Substitutions in an antibody Fv directed at a Streptomyces acyl carrier protein

The target is an acyl carrier protein from Streptomyces: MNSNLIRILHTGLNVTQESLQPDATLADLGFDSLALVELSMLLKEQAQIDISDTDLHQAGTLGAINGLVEQKLAEQ

The starting Fv, with heavy (HC) and light (LC) chains each numbered sequentially: VH: EVQLVESGGGLVQPGGSLRLSCAASGFTLSVYSMHWVRQAPGKGLEWVASIYSYRNNTSYADSVKGRFTISADTSKNTAYLQMNSLRAEDTAVYYCARETVLWDSSGSLPSFILAYWGQGTLVTVSS VL: DIQMTQSPSSLSASVGDRVTITCRASQSISSYLAWYQQKPGKAPKLLIYSASSLQSGVPSRFSGSRSGTDFTLTISSLQPEDFATYYCQQNYDLPYTFGQGTKVEIK

Folding the sequences together gives this model.
């Protein structure tokens, strides 16, 4: 998985190290709609990756979110 | 390349104050957790404090709580350690370090490791 | 706080010897343990993280292992540049804590 995403989740959003697995759901990460907005903002501000909170919600798992991140990086 | 340069060490009397700086280059300091680790002469390593300056989230070792304050200035890409009420046992080389995500050999398990260190600055607290 | 008990505090060895250094955690820390090498006047250098993962640029004669709360750093064939002090560190929880160190000296 992408290191910027993992750092933002752990350091920025207080996700525990043990929870950072590809099959983790948004619920497993402890995420509500406000956390997804914050994740979207941190990805944009700290990693220059523009993914909406709606797209993050639809991805549903950490592995799928990572897929969106990798896709955006490849388009750059 | 990632670089950390500590400065501000020196000789100070007990009860005195000193401010250490950790100038960062090659990365945005506010994005990472930054740490201070010290080593008394001939002794081992002791974690002192950390800051995630994007949210001003700080933590301190019990031995320094109430006396030391960690901070950062984003415009200068620099972390600071304000040391007040200094004691002889605070005599040490002070290192700053950046916490970094490293992946285990399988590539699946992340860990948050002090992988980048400065060369340290010596603080001597003596009458 | 998690205490890290490192042993031995010092050892003497010859070039070519197999060297083993151990650390014990006072509670479970999973595999969140790192090993550092430090030479006089220098900052610590990361050798091993996640108990057994070798940092980039570190020679393969260094290895780490875990059994429960017991962790081992092994140098399979000691080289002249390996005479240094070694520290374990748990990165499971703040405050991060270090073992007392093991000084490896020329016999």
């Amino acid at each position: 998985m992408n290191s910027n995403l993992i750092r933002i989740l752990h350091t920025g959003l207080n996700v525990t190290q043990e929870s950072l697995q590809p099959d983790a759901t948004l619920a497993d990460l402890g995420f509500d709609s406000l956390a997804l907005v914050e994740l979207s903002m941190l990805l944009k501000e700290q990693a220059q990756i523009d993914i909406s909170d709606t797209d993050l919600h639809q991805a549903g798992t950490l592995g799928a979110i990572n897929g969106l991140v990798e896709q955006k990086l490849a388009e750059q | 390349e990632v670089q950390l340069v500590e400065s501000g060490g020196g000789l100070v009397q007990p009860g005195g104050s000193l401010r250490l700086s950790c100038a960062a280059s090659g990365f945005t300091l506010s994005v990472y957790s930054m740490h201070w680790v010290r080593q008394a002469p001939g002794k081992g390593l002791e974690w002192v404090a950390s800051i995630y300056s994007y949210r001003n989230n700080t933590s301190y070792a019990d031995s320094v709580k109430g006396r030391f304050t960690i901070s950062a200035d984003t415009s200068k890409n620099t972390a600071y350690l304000q040391m007040n009420s200094l004691r002889a046992e605070d005599t040490a080389v002070y290192y700053c370090a950046r916490e970094t995500v490293l992946w285990d050999s399988s590539g699946s398990l992340p860990s948050f490791i002090l992988a980048y260190w400065g060369q340290g600055t010596l603080v001597t607290v003596s009458s | 706080d998690i205490q890290m008990t490192q042993s031995p505090s010092s050892l003497s060895a010859s070039v070519g010897d197999r060297v083993t250094i151990t650390c014990r955690a006072s509670q479970s820390i999973s595999s969140y343990l790192a090993w550092y090498q430090q030479k006089p006047g220098k900052a610590p250098k990361l050798l091993i993280y996640s108990a057994s993962s070798l940092q980039s640029g570190v020679p393969s004669r260094f290895s780490g292992s875990r059994s429960g709360t017991d962790f081992t750093l092994t140098i399979s064939s000691l080289q002249p540049e390996d005479f240094a002090t070694y520290y374990c560190q748990q990165n499971y929880d703040l405050p991060y804590t270090f073992g007392q160190g093991t000084k490896v000296e020329i016999k």

All structures here are computer models, and all effects on binding are predicted from the modelled interfaces rather than measured.

The first step, HC V31H/V101F, is predicted to weaken binding, so the starting design remains the incumbent. HC His31 keeps the backbone hydrogen bond to target Arg7 but no longer packs against it. HC Phe101 lies on target Ser3 and Ile6, where valine met Ile6 and Arg7, and HC Trp103 loses its hydrogen bond to Ser3. The effects of the two swaps cannot be separated.

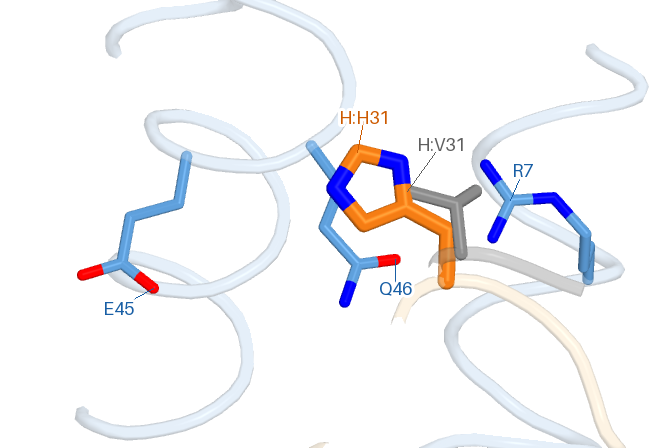
HC V31H near target Arg7, Glu45 and Gln46, with the old side chain gray, the new one orange and target residues blue. Throughout, dashed lines are the polar contacts of just the one model drawn; the description keeps to bonds found in a majority of the models.

HC V31E leaves predicted binding about the same and is not kept. Glutamate retains the backbone bond to target Arg7 and the contact with Gln46, but gives up packing on Arg7 and forms no salt bridge with it despite the opposite charge.

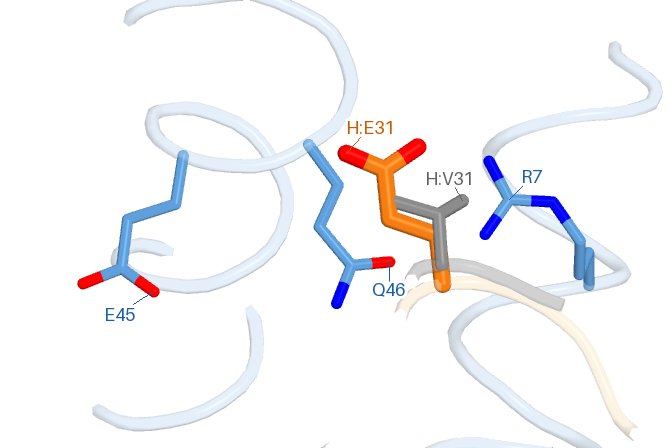
HC V31E with target Arg7, Glu45 and Gln46.

The swap HC Y52L is predicted to weaken binding and is dropped. Tyrosine rests on target Thr11 and Gly12 and hydrogen-bonds to Gln46, whereas leucine, which has no hydroxyl, settles on His10 and Thr11. Hydrogen bonds from HC Tyr54 to target Glu45 and from HC Arg55 to the Gly12 backbone also disappear. New bonds from CDR-H3 apparently do not compensate.

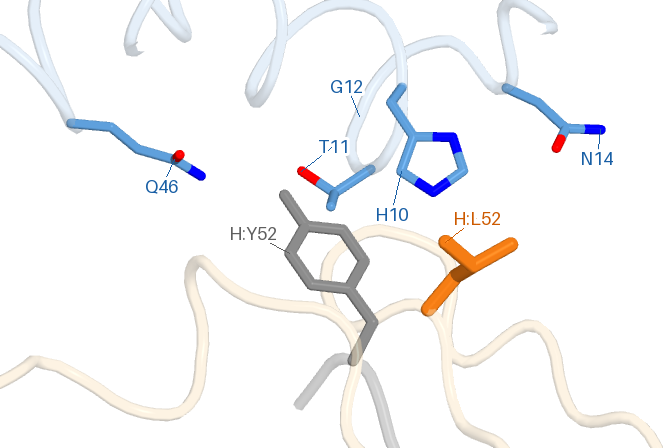
HC Y52L among target His10, Thr11, Gly12, Asn14 and Gln46.

Weaker binding is predicted for HC V101Q, and valine stays. Glutamine keeps contact with target Ile6 and trades packing on Arg7 for a hydrogen bond to Ser3. A longer, polar side chain may be a poor neighbour for the hydrophobic Ile6, even when its amide finds a partner.

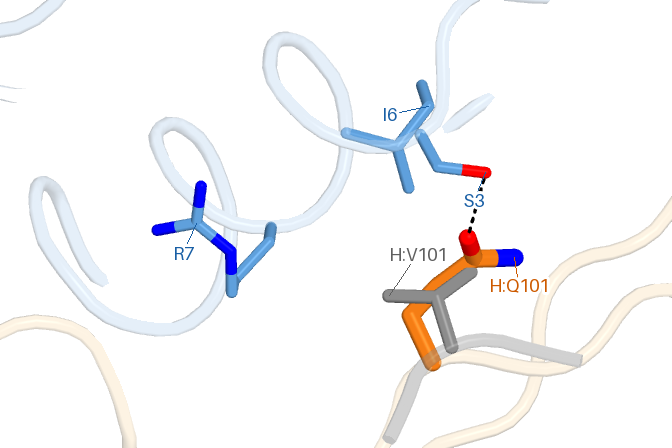
HC V101Q beside target Ser3, Ile6 and Arg7.

In CDR-H3, HC S111Q is predicted to weaken binding and is set aside. Serine and glutamine both only graze target Gln17. HC Arg55 loses its bond to the target Gly12 backbone, but the local contacts do not explain the result.

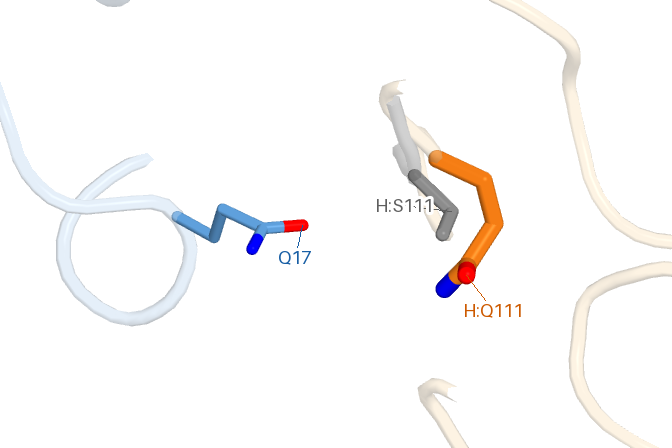
HC S111Q next to target Gln17.

With HC V31L, predicted binding is essentially unchanged, and the incumbent stands. Leucine preserves the backbone bond to target Arg7 and the contact with Gln46. Packing on Arg7 passes from HC positions 31 and 101 to HC Phe112. Position 31 seems tolerant, perhaps because its hydrogen bond needs no particular side chain.

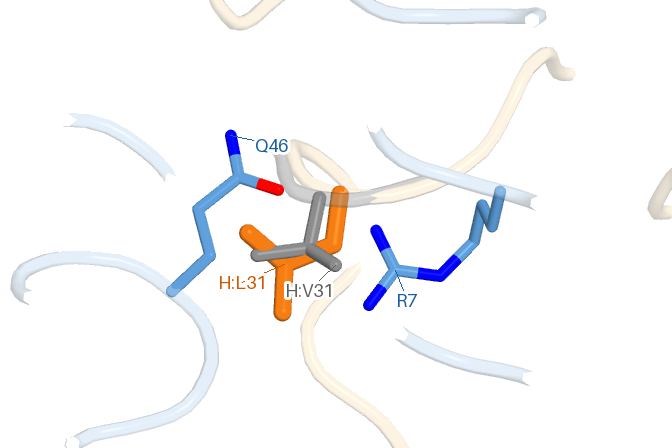
HC V31L with target Arg7 and Gln46.

The pair HC S33D/R55K is predicted to weaken binding greatly and is rejected. HC Asp33 presses on target Thr11, which serine only brushed. HC Arg55 had a salt bridge with target Glu38 and a hydrogen bond to the Gly12 backbone, and lysine here makes neither. The bond from HC Tyr54 to target Glu45 goes too. This step alone cannot assign the loss to either swap.

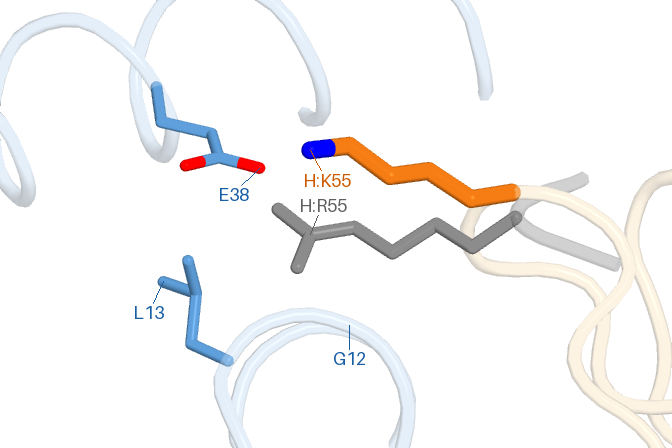
HC R55K, from the paired swap, with target Gly12, Leu13 and Glu38.

On its own, HC R55K is predicted to strengthen binding, and it joins the incumbent. Lysine makes the same salt bridge with target Glu38 and the same bond to the Gly12 backbone as arginine, so the contacts do not account for the gain. The comparison implicates HC Asp33 in the previous loss, possibly because a carboxylate is costly to bury against target Thr11.

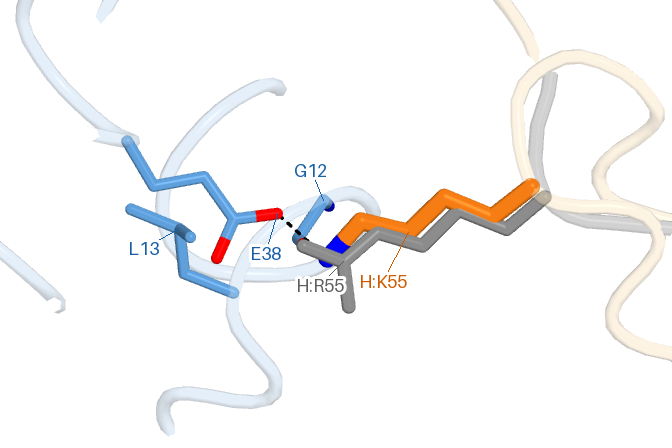
HC R55K alone with target Gly12, Leu13 and Glu38.

LC S30A makes no appreciable difference to predicted binding and is not adopted. Serine lies just within reach of target Glu18 and alanine has no persistent contact, suggesting that this CDR-L1 position is peripheral.

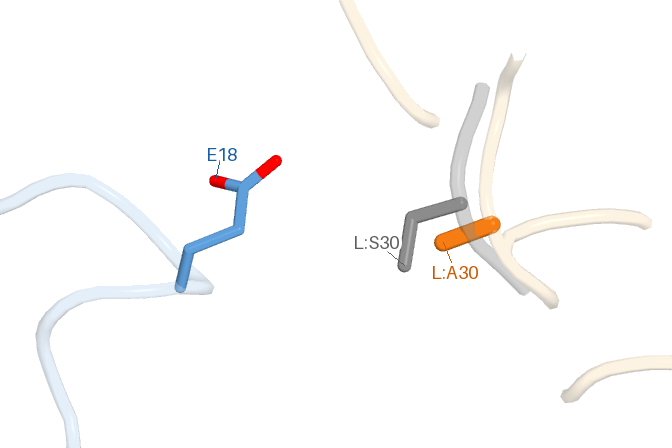
LC S30A near target Glu18.

Stronger binding is predicted for HC W103F, which is carried forward. Tryptophan lay on target Met1 and Ile6 and hydrogen-bonded to Ser3. Phenylalanine forgoes that bond but packs along Met1, Asn2, Ser3 and Ile6. HC Gly107 gains a backbone-to-backbone bond with Met1, HC Ser108 meets target Pro22, and the LC Tyr92 backbone bonds to target Gln17. The smaller ring may let CDR-H3 sit closer to the target's N-terminal residues.

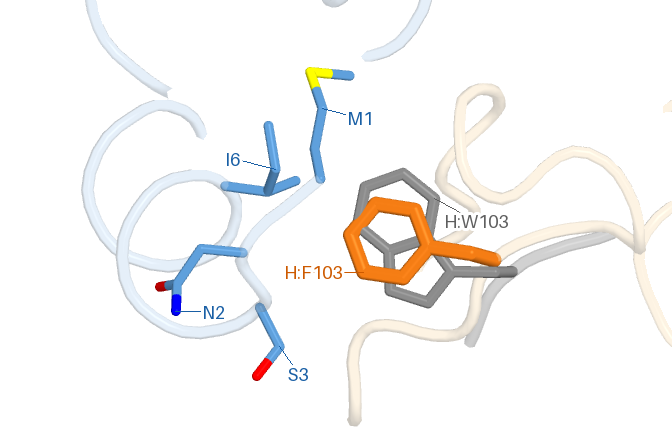
HC W103F against target Met1, Asn2, Ser3 and Ile6.

HC V101Y is predicted to weaken binding sharply and is discarded. Valine in the incumbent contacts target Ile6, while tyrosine covers Ser3 as well, and HC Phe103 loses its packing on Asn2, Ser3 and Ile6. The ring probably crowds out its neighbour. A preference for a compact residue also fits the variants carrying phenylalanine and glutamine here.

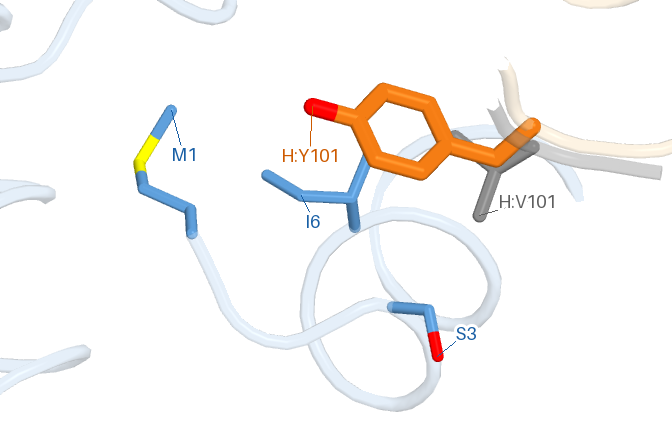
HC V101Y beside target Met1, Ser3 and Ile6.

For HC Y52S the prediction is weaker binding, so tyrosine is retained. Serine scarcely reaches target Thr11 and loses Gly12 and Gln46. HC Tyr54 leaves target Leu42 and Glu45 for Gly12, Leu13 and Asn14, and HC Lys55 loses its bond to Gly12. Together with the leucine variant, this suggests that HC Tyr52 helps position its CDR-H2 neighbours.

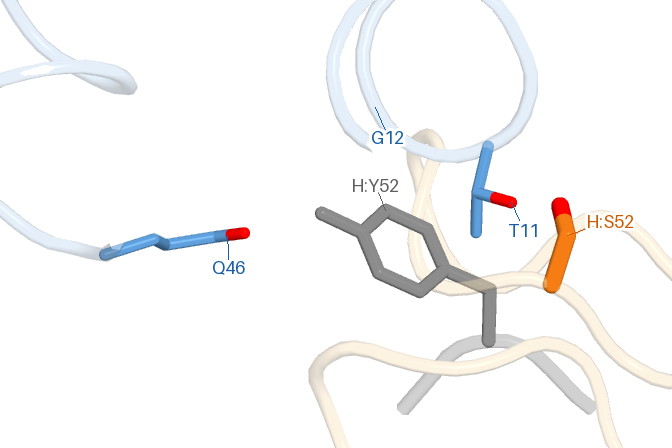
HC Y52S with target Thr11, Gly12 and Gln46.

Predicted binding holds roughly level with LC N91K/Y92I, and neither swap is kept. LC Lys91 makes the same backbone bond to target Gln17 as asparagine. LC Ile92 only skims Gln17, giving up tyrosine's backbone bond to it along with the hydrogen bond and packing at target Glu18. Those contacts may matter little, unless the two swaps offset each other.

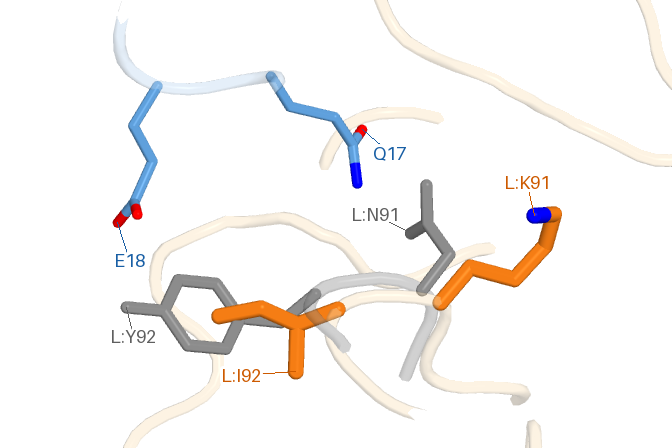
LC N91K/Y92I near target Gln17 and Glu18.

The swap HC F112Q is predicted to weaken binding severely and is rejected. Phenylalanine sits among target Ile6, His10, Gln17 and Leu20. The variant cannot be placed reliably on the target, so its contacts are unknown. The ring plausibly anchors CDR-H3 on a partly hydrophobic patch that a flexible amide would cover poorly.

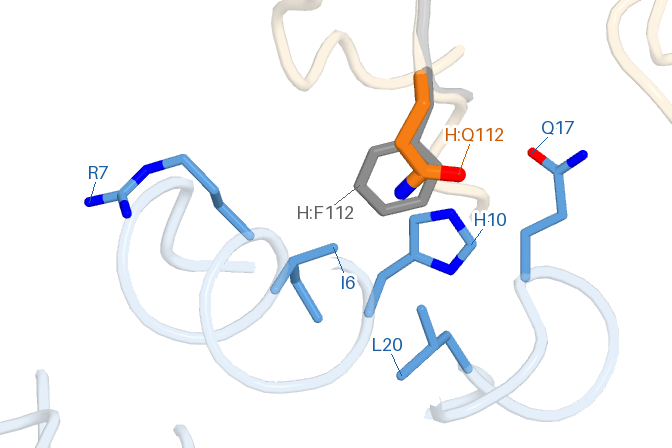
HC F112Q, superimposed on the earlier design's pose, with target Ile6, Arg7, His10, Gln17 and Leu20.

Much weaker binding is predicted for HC P110I, and proline stays. Proline rests on target Ile6 and Leu20, whereas isoleucine finds no lasting contact and the Fv shifts on the target. HC Val31 loses its backbone bond to target Arg7, and HC Tyr52 packs there in place of HC Tyr32. Since isoleucine is also hydrophobic, proline's shape and backbone constraint are probably what matter.

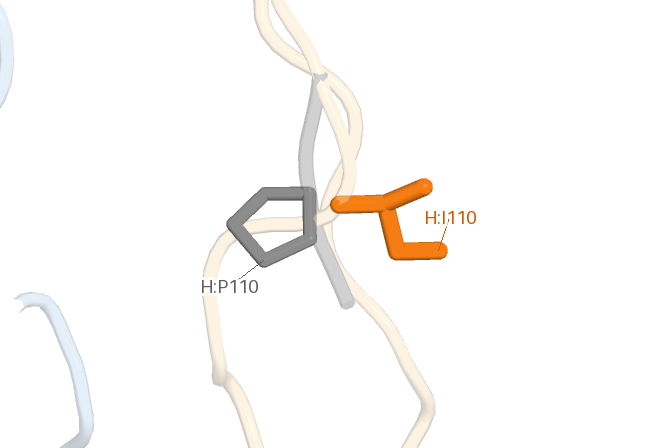
HC P110I, with the old binder superimposed on the new pose and no target residue near enough to draw.

HC E99H is predicted to weaken binding and is not retained. Glutamate lightly touches target His10, and histidine is similarly marginal at Arg7 and Thr11. Elsewhere, HC Phe112 gains a backbone bond to target Gln17 as LC Tyr92 loses one. These changes offer no clear explanation.

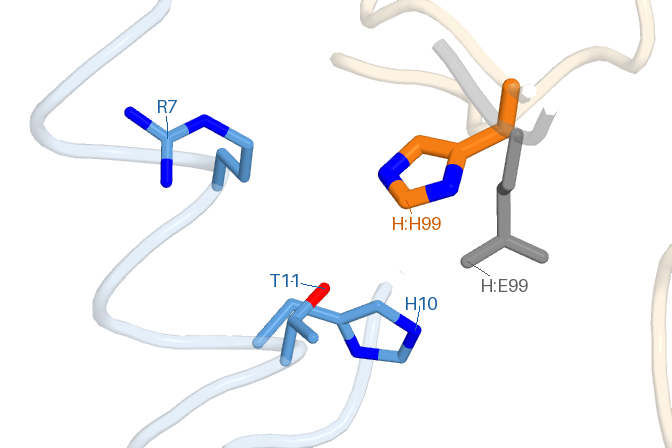
HC E99H near target Arg7, His10 and Thr11.

Together, HC V31I/S33Y are predicted to strengthen binding, and both enter the incumbent. HC Ile31 reproduces valine's contacts with target Arg7 and Gln46, while HC Tyr33 packs against target Thr11, which serine hardly reached. Aspartate packed there too, so an uncharged ring may suit that surface better than a carboxylate. Neither swap is tested alone, and the gain belongs to the pair.

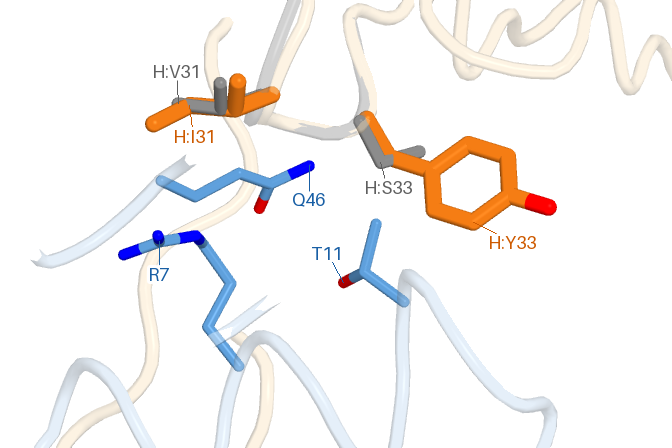
HC V31I/S33Y with target Arg7, Thr11 and Gln46.

The swap HC Y54H is predicted to weaken binding, leaving the incumbent in place. Tyrosine lies on target Leu42 and hydrogen-bonds to Glu45, but histidine makes only glancing contact with Leu42, Glu45 and Gln46. It is probably too short to engage this helix in the same way.

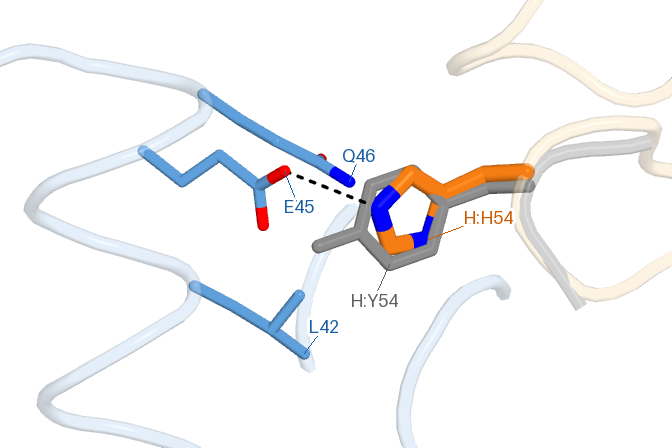
HC Y54H beside target Leu42, Glu45 and Gln46.

The best design overall carries HC V31I/S33Y/R55K/W103F with an unchanged LC. Its interface is modelled with confidence, and it is predicted to bind far more strongly than the start.

Its sequence is: VH: EVQLVESGGGLVQPGGSLRLSCAASGFTLSIYYMHWVRQAPGKGLEWVASIYSYKNNTSYADSVKGRFTISADTSKNTAYLQMNSLRAEDTAVYYCARETVLFDSSGSLPSFILAYWGQGTLVTVSS VL: DIQMTQSPSSLSASVGDRVTITCRASQSISSYLAWYQQKPGKAPKLLIYSASSLQSGVPSRFSGSRSGTDFTLTISSLQPEDFATYYCQQNYDLPYTFGQGTKVEIK

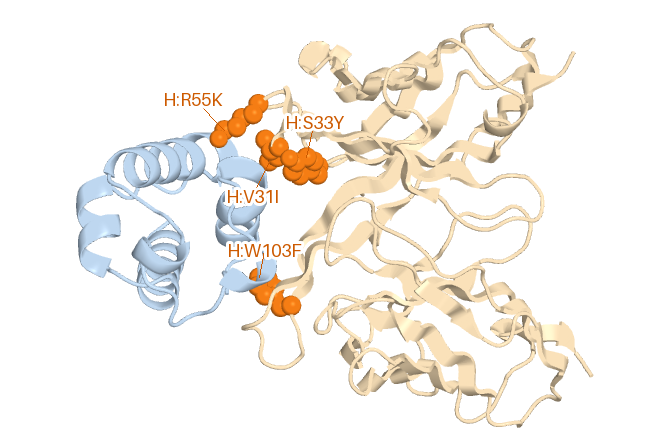
The final complex, with the target pale blue, the binder pale orange and side chains that differ from the start as orange spheres.

Against this target, the predictions favor a hydrophobic CDR-H3 fitted around target Ile6 and Leu20. HC Pro110 and Phe112 appear central, supported by a compact valine at HC 101 and phenylalanine rather than tryptophan at HC 103. In CDR-H2, they favor tyrosines at HC 52 and 54, which combine packing with hydrogen bonds to target Gln46 and Glu45, and lysine at HC 55 opposite target Glu38. In CDR-H1, they favor HC Ile31 paired with Tyr33, keeping the backbone bond to target Arg7 and covering Thr11. The LC positions tested appear more permissive.

The predictions argue against enlarging HC 101, shortening the CDR-H2 tyrosines, placing aspartate at HC 33, or giving up the rings at HC 110 and 112. They also favor leaving HC Glu99 and Ser111 in place, since even a residue with little target contact can be costly to change.